# Design review: a minibinder for a DUF6876 domain-containing protein

The target is a DUF6876 domain-containing protein.

Target sequence: MTESDLYQFTGTSQWYPHPLGLLYTDGVLYLAERGGAFWLLDAIASWQFDPRIRFDPMLQRIQFWKLTVNSDRSAVLICERDLDDVVVTQEIPFTDFPLGSVTIYCQSGVLLLPSEH

Starting binder sequence: EEYIEYESDDAVIMVVKKGDTTYVILFYKGNVYLYALEEETDDNYILYDPIGGKYVTVKELKELIGLQ

Co-folded model of the target and the binder:
């Protein structure tokens, strides 16, 4: 899986349910299956229950989730409310995620790729 | 159905029931950990950690965060 594979997703044909209550698009399903990243969806879905996210009206409309994989295979997952406005940070000791970084939007309870926005 | 099972300055444990599955969400020292309940026996629960890919008990989880 490459970054160019993700850019092919410009919309979605259907919405898939995550057990914790989010929906996700064709592009996010591809990311999860081909990137081995269902754990990332699980993490984002779990963070929805944190009061800093749950009770913030702006974050209920749009959230910017960014995963950055470091050279030592550790990673950092952040949620931003707006540019440089980080609300939560999660340190991940190790990941096999195949890209150096990825961004997922959570828009009104739907996970989607930026190219699908 | 969701409820807070435990809450302190350092940790929150939430239980979220969806259909036939019970999930446990631990917020601890700035991180989140998701578990699914796999087995319930005599007040002992075995949880599956999909992020770590392994099983833990509720007792082990409480020990990790310093609960009795």
């Amino acid at each position: 899986m490459t970054e160019s594979d993700l850019y092919q997703f410009t919309g979605t044909s259907q919405w898939y349910p995550h057990p914790l209550g989010l929906l996700y698009t064709d592009g996010v399903l591809y990311l999860a299956e081909r990137g081995g990243a269902f754990w990332l969806l699980d993490a984002i879905a779990s963070w929805q229950f944190d009061p800093r996210i749950r009770f913030d009206p702006m974050l209920q409309r749009i959230q910017f989730w960014k995963l950055t994989v470091n050279s030592d295979r550790s990673a950092v997952l952040i949620c931003e409310r707006d540019l440089d406005d980080v609300v939560v940070t999660q340190e991940i000791p190790f990941t096999d995620f195949p890209l150096g970084s990825v961004t997922i939007y959570c828009q009104s309870g739907v996970l989607l790729l930026p190219s699908e926005h | 159905e969701e409820y807070i099972e435990y809450e302190s300055d350092d940790a929150v444990i939430m239980v979220v029931k969806k259909g036939d599955t019970t999930y446990v969400i631990l917020f601890y020292k700035g991180n989140v950990y998701l578990y699914a309940l796999e087995e319930e026996t005599d007040d002992n629960y075995i949880l599956y950690d999909p992020i770590g890919g392994k099983y833990v008990t509720v007792k082990e989880l409480k020990e990790l965060i310093g609960l009795q």

All structures and binding changes here are computed predictions, not experimental observations.

## The binder's sheet against target L20, S46 and F49

The first design makes the change Y23I in the binder's third strand, where tyrosine rests against target P19 and L20. Under Y23I, interaction with the target is predicted to be strongly disfavoured relative to the start. No reliable bound arrangement emerges. Isoleucine is also hydrophobic, but probably lacks the reach and flat face with which the ring covers this target loop.

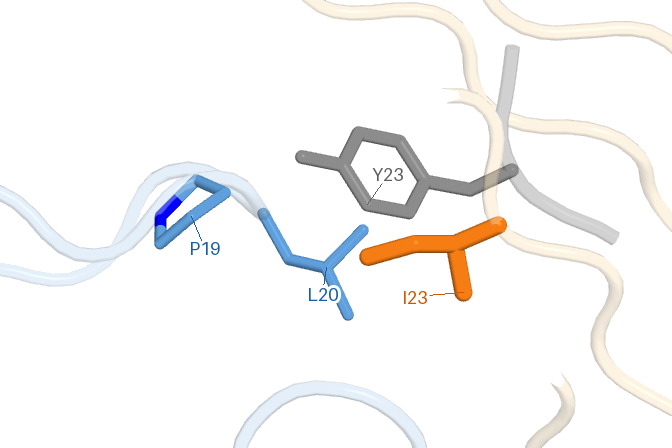
Y23I beside target P19 and L20, with the old side chain in gray, the new one in orange and target residues in blue. Each close-up shows one of several predicted models, with close polar atoms joined by dashes; a bond that most other predictions lack is treated as absent in the text.

V12T alters a second-strand valine that has no lasting contact with the target. Versus the starting design, V12T is predicted to bind about equally well. Threonine makes no steady contact either, which likely explains why its hydroxyl matters so little. The change is not kept.

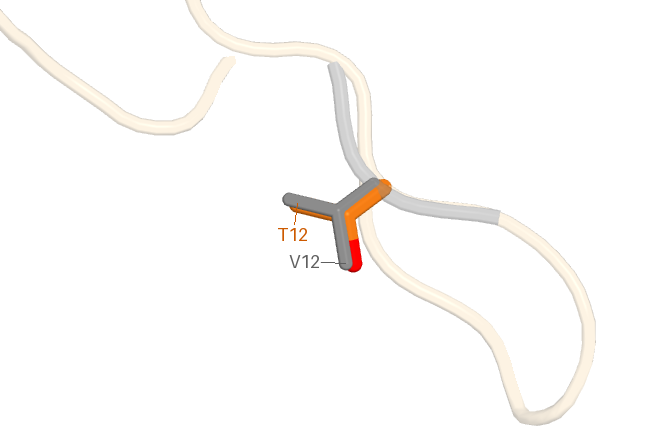
V12T, with no target residue near enough to be drawn.

V32N changes a fourth-strand valine that lies against target S46 and W47 and forms a backbone hydrogen bond with Q90. The variant is modelled to engage the target more strongly than the start does, and becomes the best design so far. Asparagine still touches S46 and W47, and trades the Q90 bond for hydrogen bonds to both the side chain and backbone of S46. A small amide seems well matched to this polar spot on the target helix.

Elsewhere, binder G30 gains a backbone hydrogen bond to target R52, and binder L34 reaches S46. Binder K18, F27 and N31 lose their packing against target L20, W47 and Q90, respectively.

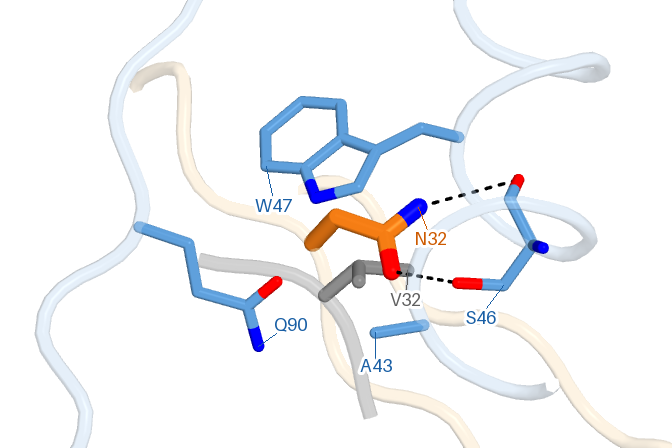
V32N among target A43, S46, W47 and Q90.

V16A shortens a second-strand valine that touches target L20 and F49. Swapped into the best design so far, it is predicted to impair binding severely. The binder has no dependable placement, perhaps because alanine leaves a gap between these hydrophobic target residues.

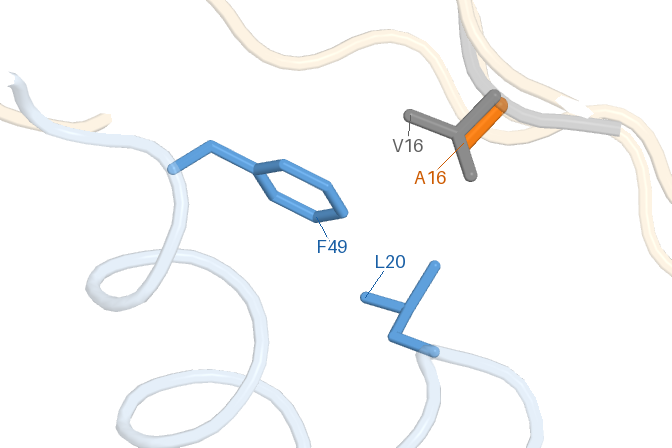
V16A with target L20 and F49.

## Along the target helix at D42 and S46

P50V replaces a binder loop proline that sits against target D42. With this change, the modelled interaction is disfavoured relative to the best design so far. Valine still touches D42, binder F27 regains target W47, and binder N32 recovers the backbone bond to target Q90. However, N32 loses its packing against S46 and its bond to that residue's backbone, and binder G30 loses its bond to target R52. The cost may lie in these indirect shifts, since the local contact does not explain it.

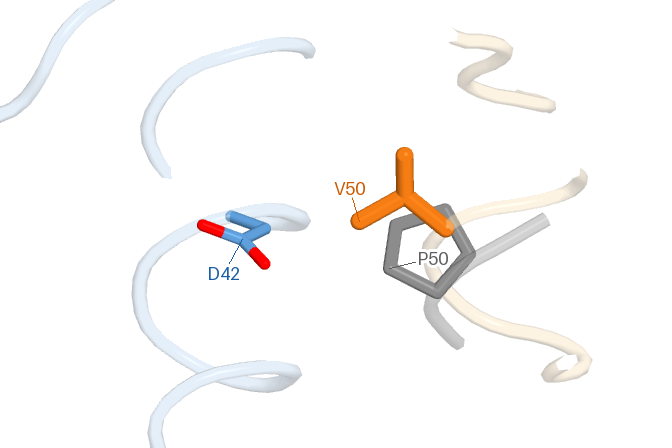
P50V next to target D42.

L34F enlarges a fourth-strand leucine that contacts target L20, D42 and S46. Versus the best design so far, L34F is expected to bind worse. The ring keeps the same partners and binder I51 gains target W39, but binder N32 again loses its packing against S46 and its bond to the S46 backbone. The extra bulk may nudge the strand away from the helix.

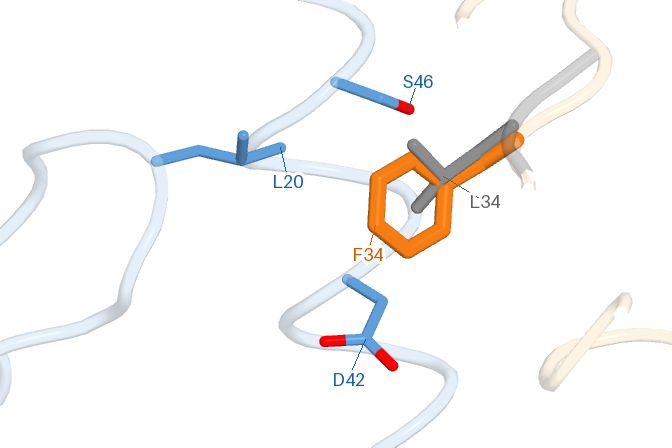
L34F with target L20, D42 and S46.

N32Y puts an aromatic ring in place of the binder asparagine that hydrogen-bonds to target S46 and touches W47. This variant is predicted to engage the target far less strongly than the best design so far. No credible complex results. Tyrosine is probably too large for the site and unable to reproduce the amide's bonds.

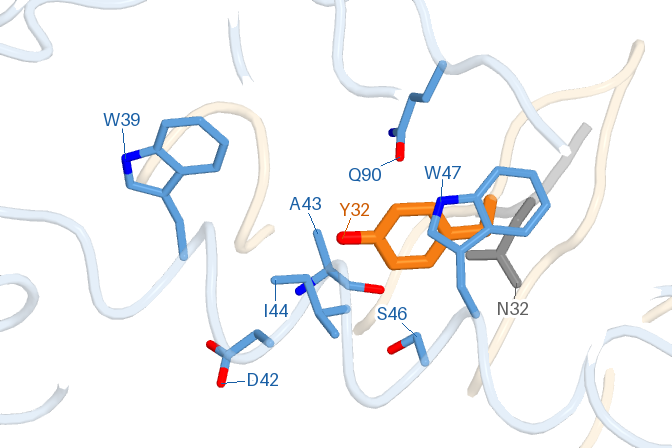
N32Y amid target residues including A43, S46, W47 and Q90.

## The third strand and its neighbours

The next design combines K18T and I25R. Binder K18, on the second strand, only grazes target P19 and L20, while I25, on the third, presses against target S46 and F49. Swapped into the best design so far, the pair sharply impairs predicted binding and leaves no reliable docked structure. Burying arginine's charge beside F49 is a plausible cause, but neither change is tested alone.

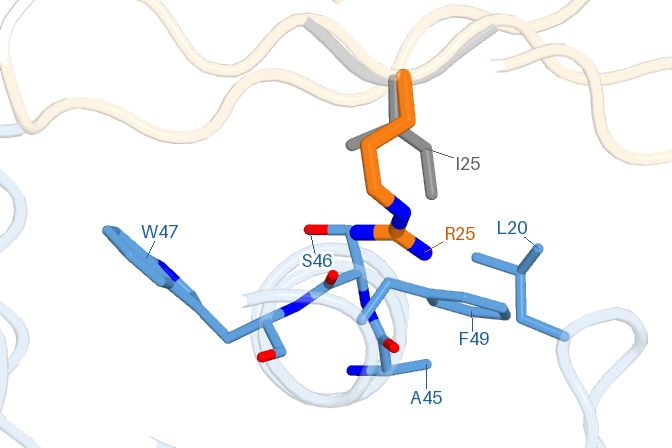
I25R laid onto the earlier design's pose, with target L20, A45, S46, W47 and F49.

F27D and L34Q also come together. Binder F27, on the third strand, contacts target F49 and D50, and binder L34 contacts L20, D42 and S46. Under these changes, interaction is expected to be heavily disfavoured relative to the best design so far. The bound position is uncertain. Both remove hydrophobic surface, and the new aspartate could repel target D50, though their effects cannot be separated.

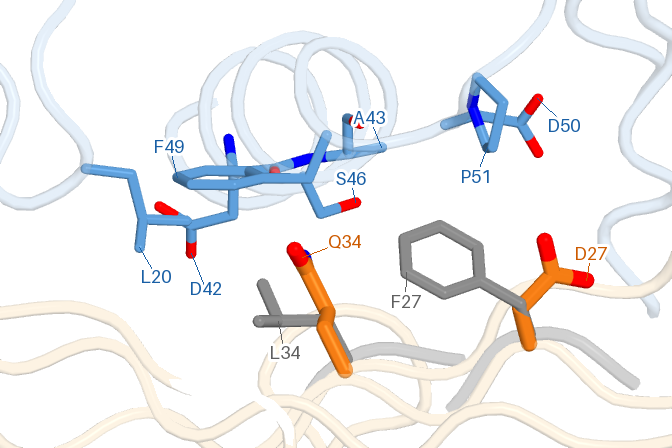
F27D and L34Q laid onto the earlier design's pose, with target residues including L20, D42, S46, F49 and D50.

Another design pairs I25M, at the position touching target S46 and F49, with G52M, at a binder loop glycine with no steady contact. Versus the best design so far, it is predicted to bind better, and both changes are carried forward with V32N. M25 keeps S46 and F49 and adds target L20, while M52 reaches target P93. Flexible, nonpolar methionines plausibly extend the packing, but neither can take the credit alone.

Binder K18 also gains target L20, and binder I51 gains W39. Binder E2 and V16 lose their packing against F49 and L20, respectively. Binder N32 loses its bond to the S46 backbone, so that bond appears dispensable here.

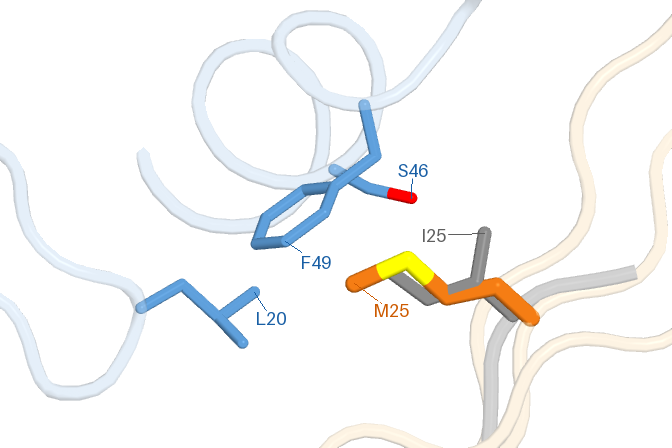
I25M with target L20, S46 and F49.

N31S shortens a fourth-strand asparagine that only brushes target W47 and T89. The variant is computed to engage the target much less strongly than the best design so far, with no trustworthy bound structure. Such light contacts do not explain the loss; an effect on the binder's local backbone shape is one possibility.

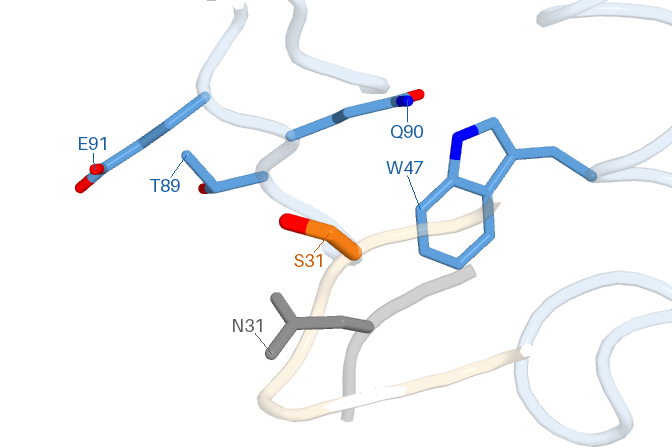
N31S near target W47, T89, Q90 and E91.

M25Y replaces the binder methionine that spans target L20, S46 and F49. Placed in the best design so far, it is expected to impair binding greatly. No settled complex is found. A rigid ring with a hydroxyl may not fit a space that accepts isoleucine or methionine.

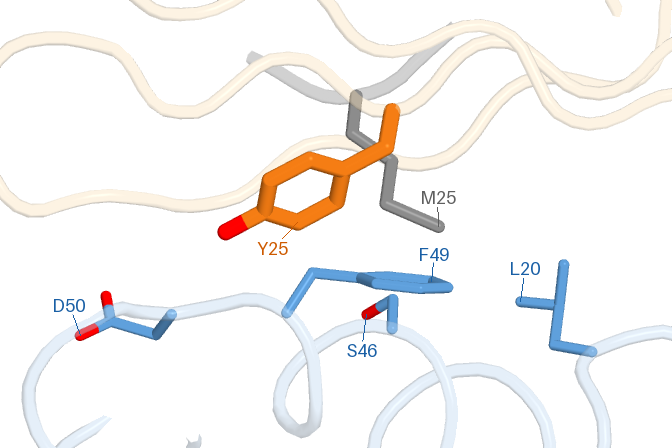
M25Y with target L20, S46, F49 and D50.

## The fourth strand and the contact with target P93

N32F and M52W change the binder asparagine that bonds to target S46 and touches W47, and the loop methionine that rests on target P93. Under this pair, predicted interaction is strongly disfavoured relative to the best design so far. The binder cannot be placed with confidence. Phenylalanine has no side-chain hydrogen bond to offer and may crowd the helix, as suspected for tyrosine, but M52W could contribute too.

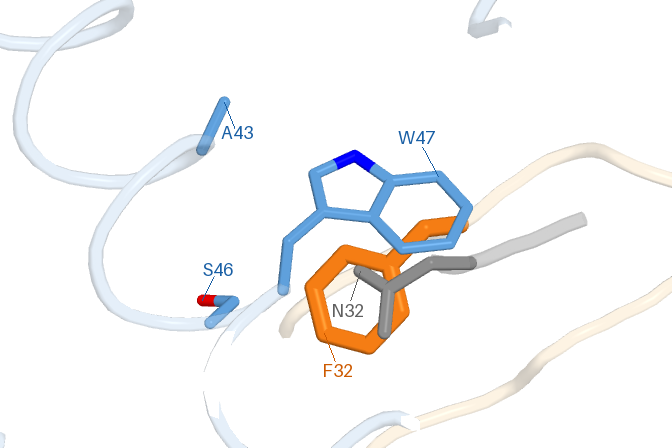
N32F beside target A43, S46 and W47.

N32K with M52W alters the same contacts, at target S46, W47 and P93. Versus the best design so far, this design is modelled to bind far worse, again without a reliable complex. Lysine may be too long for the site, and its charge costly to bury. Because both paired designs contain M52W, the tryptophan's own effect remains unknown.

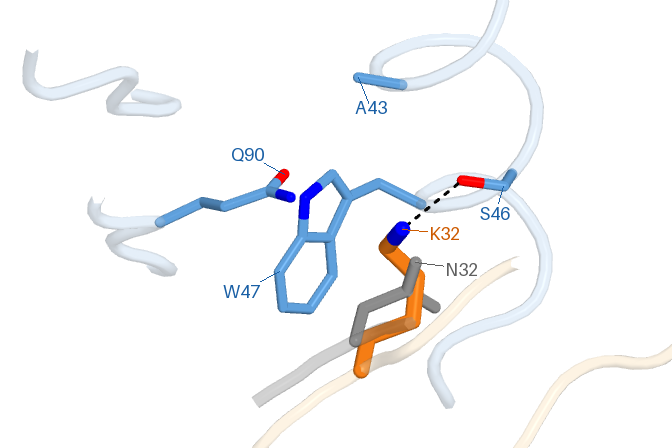
N32K beside target A43, S46, W47 and Q90.

L34E puts an acid in place of the binder leucine lying against target L20, D42 and S46. The variant is predicted to engage the target far more weakly than the best design so far. No convincing bound arrangement appears. Glutamate probably gives up hydrophobic packing with L20 while bringing a like charge close to D42.

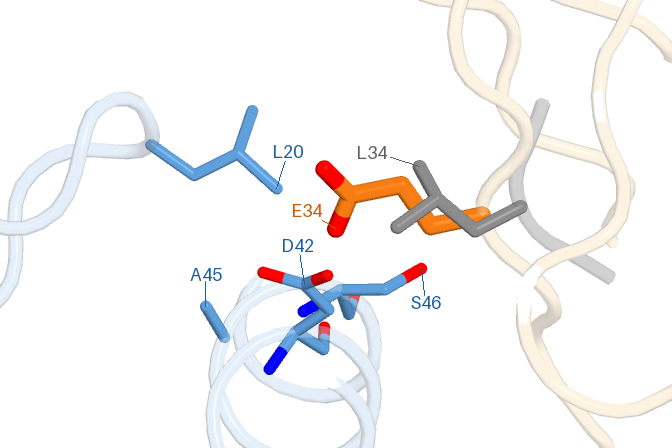
L34E laid onto the earlier design's pose, with target L20, D42, A45 and S46.

## The third-strand aromatics and the loop near target D42

Y23G removes the binder side chain that covers target P19 and L20. Swapped into the best design so far, it severely impairs computed binding, and the binder's placement becomes uncertain. Together with Y23I, this suggests that the ring's coverage matters, although glycine may also destabilize the strand.

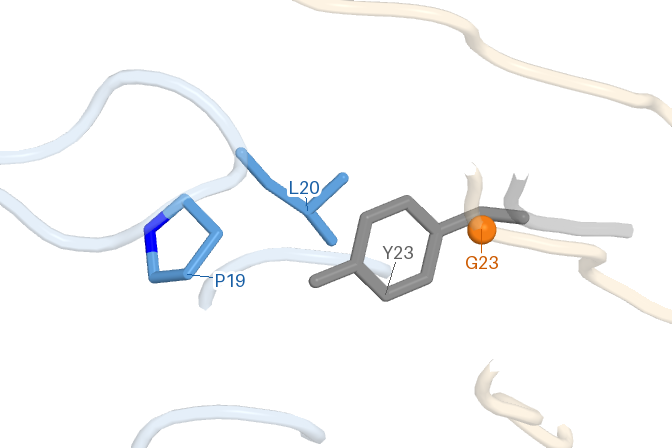
Y23G with target P19 and L20.

F27L exchanges the binder ring against target F49 and D50 for a smaller, aliphatic side chain. Under F27L, interaction is predicted to be greatly disfavoured relative to the best design so far. No dependable complex is obtained. Hydrophobicity alone seems insufficient here, and the position may need an aromatic face to meet F49.

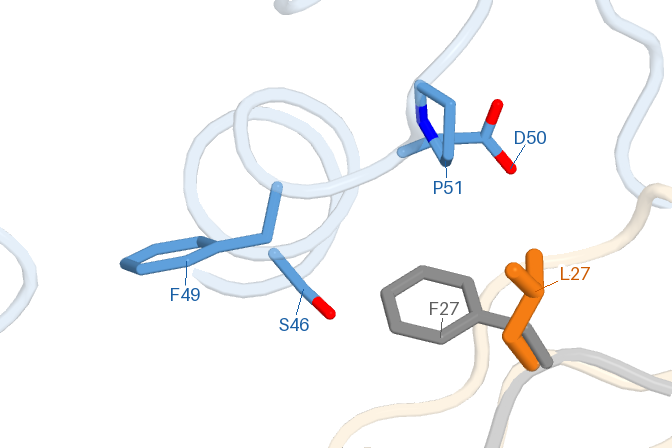
F27L laid onto the earlier design's pose, with target S46, F49, D50 and P51.

P50L replaces the binder loop proline that contacts target D42. Versus the best design so far, P50L is predicted to bind better, and it is kept. Leucine itself only skims target W39 and D42, but neighbouring binder I51 now packs against D42. Binder E2 regains target F49, and binder N32 regains the backbone bond to Q90 while losing its packing against S46. Binder Y23 loses target P19.

Leucine may let the loop seat I51 better than proline or β-branched valine does. The contacts only partly explain the result, since P50V shows similar shifts at N32 with the opposite outcome.

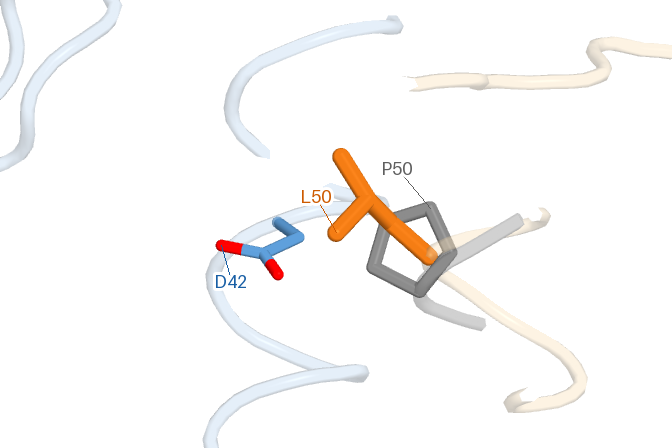
P50L next to target D42.

## The interface as a whole

The best design overall carries I25M, V32N, P50L and G52M. It is predicted to bind far better than the start, and its interface is modelled with confidence.

Final binder sequence: EEYIEYESDDAVIMVVKKGDTTYVMLFYKGNNYLYALEEETDDNYILYDLIMGKYVTVKELKELIGLQ

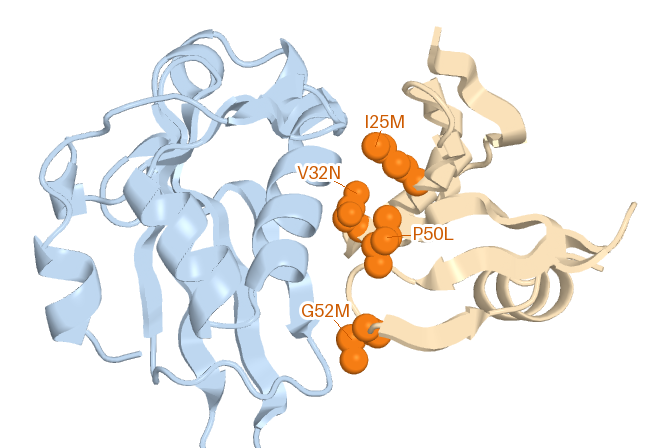
The whole final complex, with the target in pale blue, the binder in pale orange and side chains that differ from the start as orange spheres.

The predictions favour a hydrophobic sheet face over target L20 and F49. Binder M14, V16, M25 and F27 gather around F49, while binder Y23, M25 and L34 cover L20. Binder E2 also touches F49 and forms a salt bridge with target R54, though neither E2 nor M14 is varied. The preferred side chains are aromatic at binder positions 23 and 27, valine at 16, leucine at 34, and nonpolar without a ring at 25.

Beside this patch, the predictions favour a small amide at binder position 32 to hydrogen-bond with target S46, with asparagine retained at 31. In the binder loop they favour leucine at 50 over proline or valine, with I51 lying against target W39, D42 and A43. Binder M52 adds contact with target P93, although its benefit is not separated from that of M25.

The predictions argue against shrinking binder positions 16, 23, 27 or 31, placing rings at 25, 32 or 34, and putting an acid at 34 near target D42. Charges at 25, 27 and 32 also look unfavourable, but that evidence comes only from designs with paired changes.